# A nanobody against an Actinomycetota nucleotidyltransferase

Our target is a nucleotidyltransferase from Actinomycetota: MAARPDLRSIVERNRMEILDLVRRHRGRSIAVFGSVARGEATLDSDIDFLVEFESSTSLLDLVHLEAALAELLGVDVDVVSEGALLDRDAEIRNDAIKL

Our starting nanobody, numbered sequentially along its chain: QVQLQESGGGLVQPGGSLRLSCAASGFDAALHAASWVRQAPGEGREWVSSIIAGFDATYYADSVKGRFTIARDNVKNTLYLLMDSLKSDDTAVYYCARARASTGEFHSWGQGTQVTVSS

A model of the two together, with the target as the first chain:
């Protein structure tokens, strides 16, 4: 079996496009977390993104951003709003790699 | 690796109430977009309710609207389904599932908890 592209590498190659999508959907920042950030991702892994949205955003912004990122990157994507994190989620924030 | 574990099912009479819980392990954000899905004997899986945390967005199937309440505990990483006014039609195995917000598709499932409503 040929070596698979690292999902982290896919994110880095598309960094500028990702940042553009984030701005278009009222995001202030984006980071990768979860298995991709920890270097534990497999061929079947999703890419987990943590996004800080402006206070004026709606659920549609999250939905559209998630769909656009999945289309751009060609892999399954989950977008998590910073507002969804509990104060006890320090592990997620510690592991996250900001773009 | 996210693992989901449901609990709180049981036998209850029509008109009764139950509270189901779903605990997520791995990372707390696993339940930011989450759903309850049920499967009655001999039937396909039926979506019951969804929540998107951070936006206070909750959704319900018409068959449970007004009777069930989905909630996420902001202190614990736990998803709840509060079921009131239970009917025999609600008899099913109830699953907690992670949902992809953009598609509504479910991509991680718990083991399920049995709810039986009988007189």
């Amino acid at each position: 079996m040929a070596a698979r592209p690292d999902l982290r590498s896919i994110v880095e190659r598309n960094r500028m496009e990702i940042l553009d999508l984030v701005r278009r959907h009222r995001g202030r920042s984006i980071a990768v977390f979860g298995s991709v950030a920890r270097g534990e991702a497999t061929l079947d892994s999703d890419i987990d993104f943590l996004v800080e949205f402006e206070s004026s955003t709606s659920l549609l912004d999250l939905v559209h951003l998630e769909a656009a990122l999945a289309e751009l990157l060609g892999v399954d994507v989950d977008v998590v709003s910073e507002g969804a994190l509990l104060d006890r989620d320090a592990e997620i924030r510690n592991d996250a790699i900001k773009l | 690796q996210v693992q989901l574990q449901e609990s709180g099912g049981g036998l209850v009479q029509p008109g009764g109430s139950l509270r189901l819980s779903c605990a997520a392990s791995g990372f707390d954000a696993a339940l930011h977009a989450a759903s309850w899905v049920r499967q009655a004997p001999g039937e396909g899986r039926e979506w019951v309710s969804s929540i998107i945390a951070g936006f206070d967005a909750t959704y319900y199937a018409d068959s449970v609207k007004g009777r069930f309440t989905i909630a996420r505990d902001n202190v614990k990483n736990t998803l709840y389904l509060l079921m009131d006014s239970l009917k025999s039609d609600d008899t099913a195995v109830y699953y907690c599932a992670r949902a992809r917000a953009s598609t509504g598709e479910f991509h991680s499932w718990g083991q399920g908890t049995q709810v039986t409503v009988s007189s």

Every structure and binding outcome here is a computed prediction, and none has been measured in the laboratory.

## CDR1 and its neighboring loops

We begin with two binder mutations, D28S in CDR1 and A99L in CDR3. Together they are predicted to improve binding. Asp28 sits close to the target's Asp89, one negative charge against another, whereas Ser28 hydrogen-bonds to that same aspartate. Position 99 has no lasting contact before or after. Elsewhere, the binder's Arg100 gains a salt bridge to target Asp76, and its Tyr59 leaves target Leu59. Relief of repulsion is a plausible reason, but we cannot separate the mutations. Both enter the parent sequence, the best design so far, on which we build.

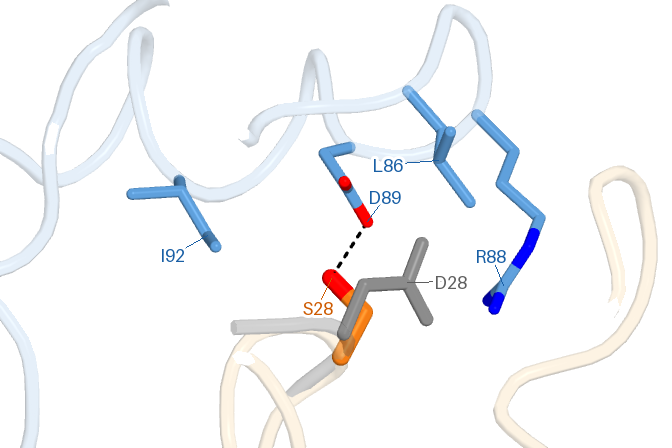
D28S, with the old side chain in gray, the new one in orange, and target Leu86, Arg88, Asp89 and Ile92 in blue. Throughout, dashed lines are the polar contacts of just the one model drawn; the discussion ignores those that don't recur across predictions.

Now take A29W in CDR1 with F55R in CDR2. Computed binding goes down sharply, and we keep neither. In the parent sequence, Ala29 grazes target Val80, Leu85 and Ile92, while Phe55 rests against Ser58, Leu59 and Leu62. The variant cannot be placed reliably, so we can only infer the cause: tryptophan may be too bulky, arginine may bring a charge onto a greasy patch, or both.

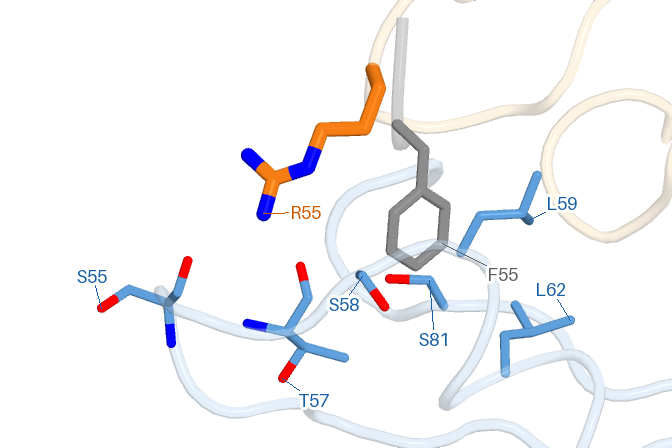
F55R, laid onto the parent's pose, near target Thr57, Ser58, Leu59, Leu62 and Ser81.

Next door in CDR2, we try G54W, which is predicted to impair binding. Glycine only brushes the target's Gly83 and Ala84; tryptophan lies against both and against Ser81, and binder Asn74 reaches target Leu86. But the binder's Ala53 comes off Ala84, and its His32 loses a hydrogen bond to the target's Val79 backbone. The ring seems to win its contacts at the expense of others. Glycine stays.

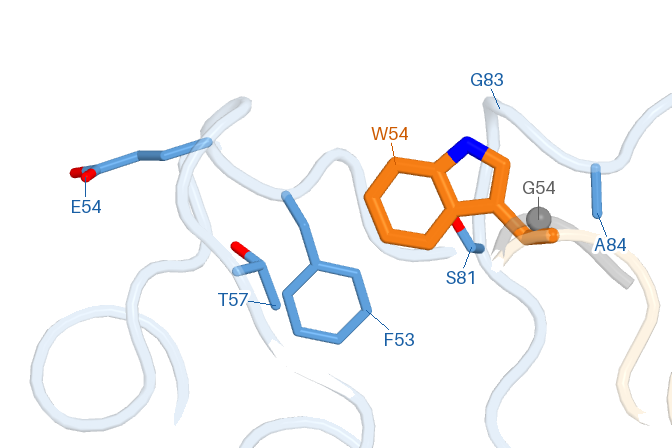
G54W beside target Phe53, Ser81, Gly83 and Ala84.

## CDR3 and the aspartate cluster

Let's move to CDR3 and R100H. This step is predicted to be deleterious. Arg100 forms salt bridges with the target's Asp46, Asp76 and Asp78, and hydrogen-bonds to the backbone of Val77. Histidine keeps that backbone bond and hydrogen-bonds to Asp78, while binder His107 picks up a bond to Asp46, but the salt bridges are gone. A shorter, mostly neutral side chain probably suits this acidic surface less well.

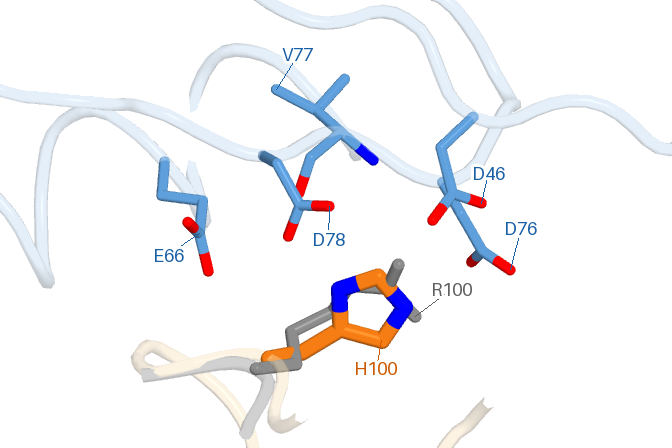
R100H among target Asp46, Asp76, Val77 and Asp78.

With arginine back in place, what about R100Y? It is predicted to diminish binding greatly. No trustworthy arrangement of the complex emerges, so we have no new contacts to read. Presumably a rigid, uncharged ring cannot replace a flexible cation among the target's aspartates.

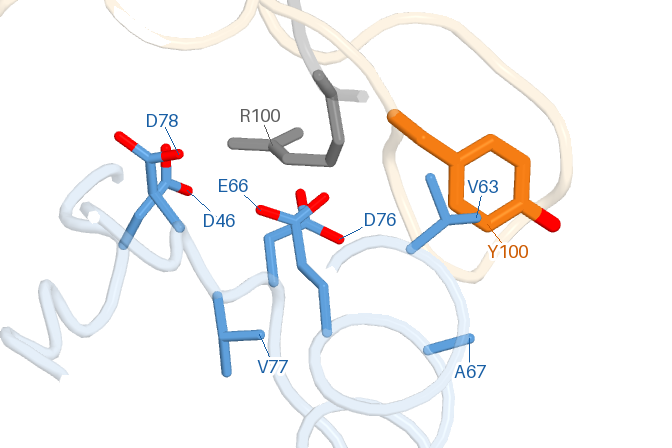
R100Y with target Asp46, Glu66, Asp76, Val77 and Asp78.

Then comes R100W, and it is far inferior by the score. Again the nanobody's placement is uncertain. Tryptophan removes the charge that paired with the aspartates and adds still more bulk, either of which could matter. The parent sequence keeps Arg100.

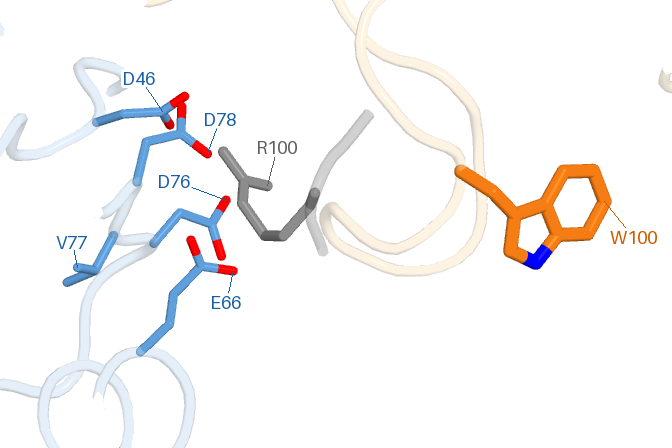
R100W, laid onto the parent's pose, near target Asp46, Asp76, Val77 and Asp78.

Further along CDR3 we make H107R, which is predicted to boost binding. His107 only skims the target's Asp46 and Asp78, while the longer arginine forms salt bridges with both. The rest of the binder adjusts too: Phe55 meets target Phe53, Tyr59 returns to target Leu59, and His32 moves its hydrogen bond from the target's Val79 backbone to Asp78. Arg100, meanwhile, stops leaning on Asp76. We carry Arg107 forward.

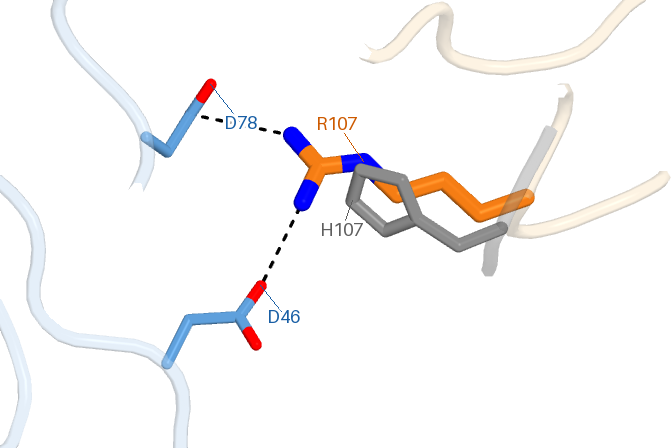
H107R facing target Asp46 and Asp78.

Now reverse that charge with R107E. The mutation is predicted to be neutral. Both salt bridges disappear, and glutamate finds no stable partner on the target. So we should be wary of crediting those bridges for the previous gain; the contacts do not explain why opposite charges fare alike. We retain arginine.

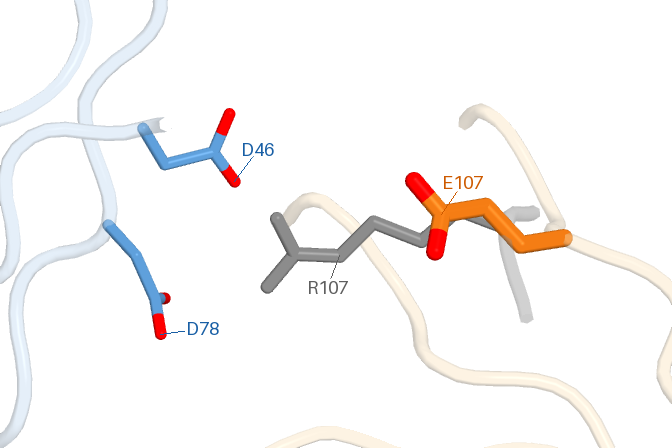
R107E with target Asp46 and Asp78.

At the base of the same loop, R98Q leaves computed binding about unchanged. Arg98 has a salt bridge to target Asp78, and glutamine makes no persistent contact. Perhaps that bridge is dispensable because the binder's Arg107 also pairs with Asp78. With nothing gained, Arg98 remains.

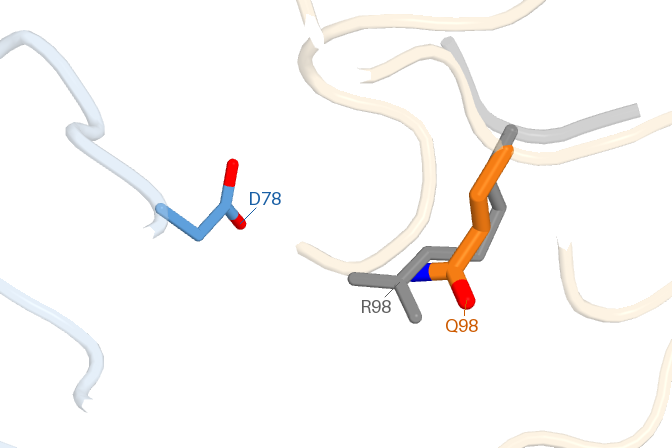
R98Q near target Asp78.

## Across CDR2 and CDR3

We return to G54W, now with Arg107 in the parent sequence. Once more, computed binding goes down. Where glycine lightly touches target Gly83 and Ala84, the ring this time lies against Phe53, Thr57, Ser58, Leu59, Leu62 and Ser81, the patch used by the binder's Phe55. Phe55 loses target Phe53, Ala53 loses target Ala84, and His32 loses its bond to target Asp78. The two aromatic rings may be competing for one site, and we keep glycine.

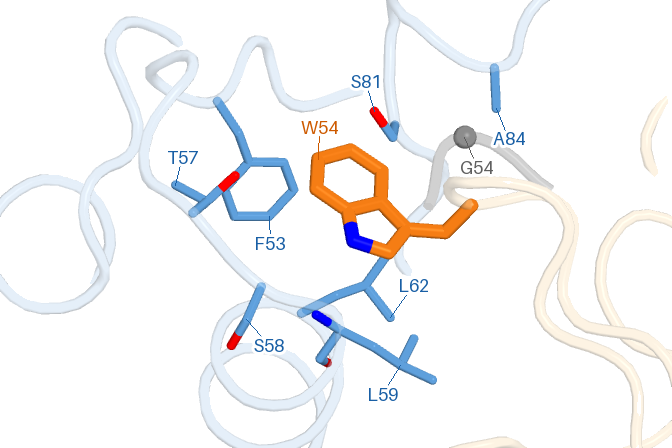
G54W with target Phe53, Thr57, Ser58, Leu59, Leu62 and Ser81.

Our next step, R100K in CDR3, is about equal by the score. In this parent, Arg100 has a salt bridge to target Asp46 and a hydrogen bond to the Val77 backbone; lysine holds only the hydrogen bond. Compare that with the three rings we tried here, and a long, flexible, positive side chain seems to count for more than any particular bridge. We continue with arginine.

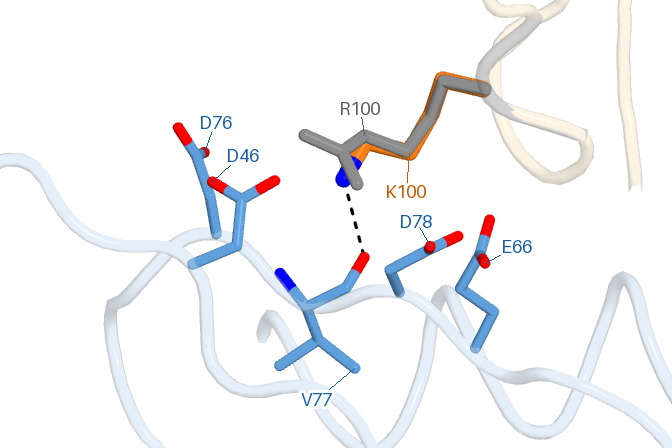
R100K among target Asp46, Asp76, Val77 and Asp78.

Now pair Y59I in CDR2 with A101I in CDR3. The combination is predicted to be neutral. Position 59 gives up its contact with the target's Leu59. Ile101 settles against target Leu62 and Val63, which alanine hardly reaches, and its backbone hydrogen-bonds to Glu66. The binder also loses the His32 bond to target Asp78 and the Phe55 contact with target Ser81. Gains and losses may cancel, though we haven't seen either mutation alone. Neither is kept.

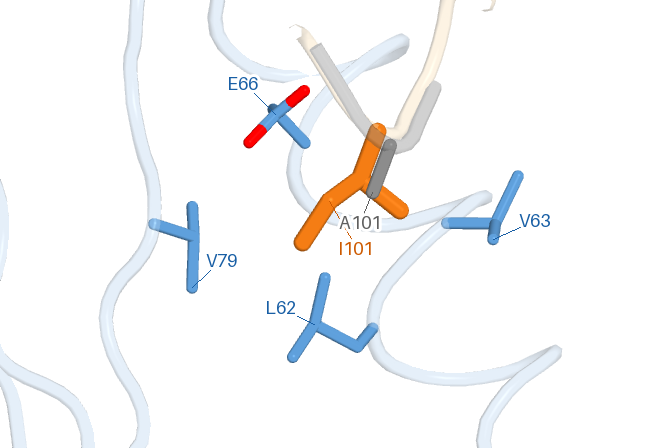
A101I beside target Leu62, Val63, Glu66 and Val79.

## CDR1 and the surface around target Val80

Back in CDR1, consider H32Y. It is predicted to be beneficial. His32 touches target Val80 and hydrogen-bonds to Asp78. Tyrosine keeps Val80, extends across Ala84, Leu85 and Asp89, and hydrogen-bonds to Asp89 instead. A larger ring with a polar tip seems well matched to a nonpolar surface that ends in a carboxylate.

Around it, binder Phe27, Ala29 and Arg100 gain packing against target Asp48, Phe33 and Asp76, respectively, while Ser28 gives up its bond to Asp89 and Ala53 eases off Ala84. Tyr32 joins the parent sequence.

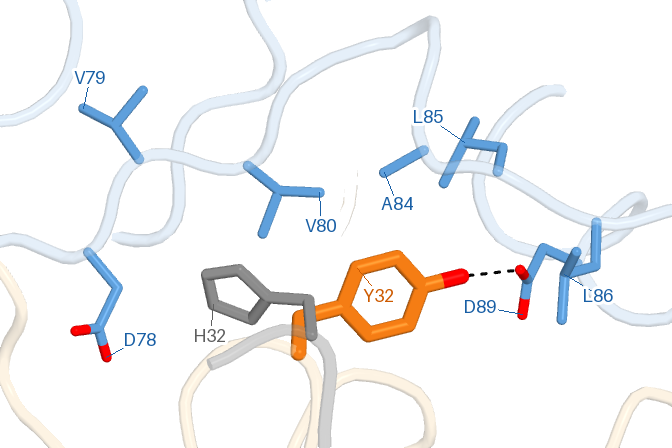
H32Y with target Asp78, Val80, Ala84, Leu85 and Asp89.

## The loops facing target Glu66, Ala84 and the aspartates

Next we combine R100H and A101W in CDR3, and this is predicted to impair binding severely. In the parent, Arg100 bridges to the target's aspartates and the Ala101 backbone bonds to target Glu66. The variant gives no dependable structure to compare. Histidine was unfavorable alone in an earlier parent, but we cannot say how much the tryptophan adds. We set both aside.

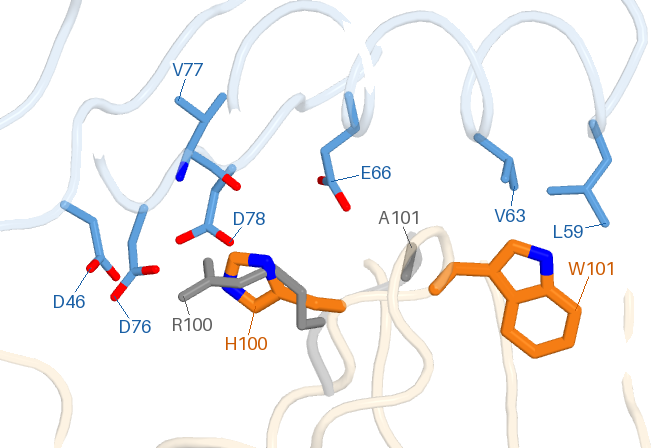
R100H and A101W with target Asp46, Val63, Glu66, Asp76 and Asp78.

In CDR2, we try A53K with G54I. The pair is predicted to be strongly deleterious. Both original residues are tiny and just graze target Ala84, and with their replacements the binding arrangement is uncertain. Larger side chains may crowd the loop, or it may need glycine's backbone freedom. Either idea fits the G54W steps, though the lysine could also contribute. The parent sequence stands.

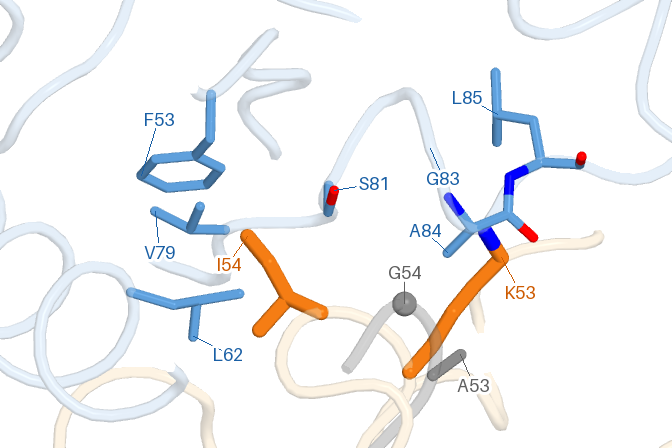
A53K and G54I, laid onto the parent's pose, near target Ser81, Gly83, Ala84 and Leu85.

Now to S102F in CDR3. Computed binding goes down steeply. Ser102 nestles against Val63, Glu66 and Ala67 on a target helix, bonding to Glu66 through both side chain and backbone. Phenylalanine keeps the backbone bond and still touches Glu66 and Ala67, but loses Val63 and the hydroxyl's bond. Binder Arg100 also lets go of the target's Val77 backbone. A small polar residue probably helps seat the whole loop, and serine stays.

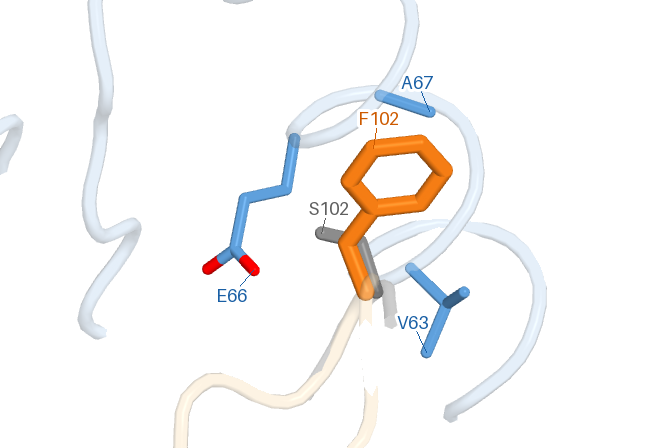
S102F against target Val63, Glu66 and Ala67.

With R107H we restore the starting residue at that CDR3 position, and it is predicted to diminish binding. The salt bridges to target Asp46 and Asp78 fade to glancing contacts. Binder Arg98 gains a bridge to target Asp48, but Phe27 comes away from target Phe33 and Asp48. So arginine outranks histidine in two backgrounds, and we keep it, although the glutamate result suggests that charge alone is not the reason.

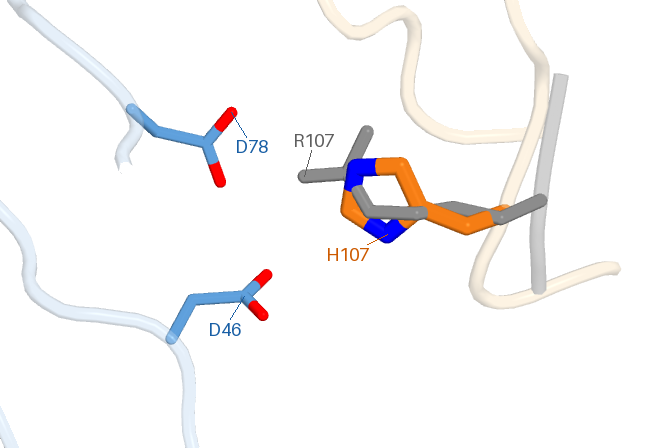
R107H near target Asp46 and Asp78.

## The interface as a whole

Our best design carries D28S, H32Y, A99L and H107R, has a confidently modelled interface, and is far superior to the start by the score: QVQLQESGGGLVQPGGSLRLSCAASGFSAALYAASWVRQAPGEGREWVSSIIAGFDATYYADSVKGRFTIARDNVKNTLYLLMDSLKSDDTAVYYCARLRASTGEFRSWGQGTQVTVSS

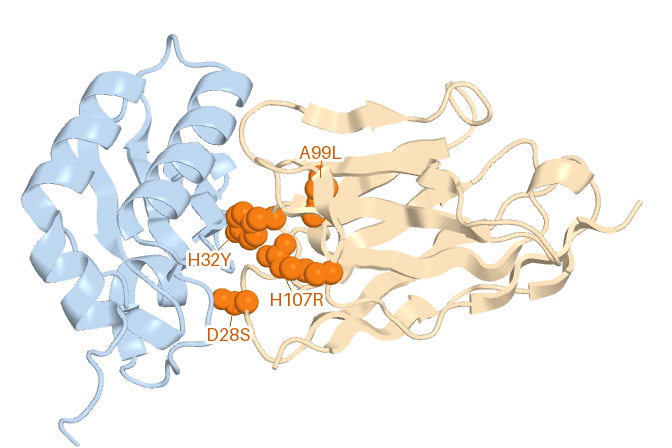
The final complex, with the target in pale blue, the binder in pale orange, and the side chains changed by D28S, H32Y, A99L and H107R as orange spheres.

So what does this target want? At its Asp46, Asp76 and Asp78, the predictions favor a long, flexible cation at binder position 100, either arginine or lysine. They prefer arginine to histidine at 107, although the salt bridges from 107 and 98 each appear dispensable. Against target Glu66, they favor a small hydrogen-bonding serine at 102.

On the nonpolar surfaces, they favor tyrosine at binder position 32, reaching from target Val80 to Asp89. Binder Phe55 covers the patch around target Leu59 and Leu62, and an uncharged residue at 28 may help near Asp89, but we changed those two positions only in pairs.

The predictions disfavor rings at 100, phenylalanine at 102 and bulk in place of Gly54. More tentatively, they warn against enlarging Ala29 or Ala53 and against a charge at 55. Above all, they favor added contact only when the neighboring loops can stay seated.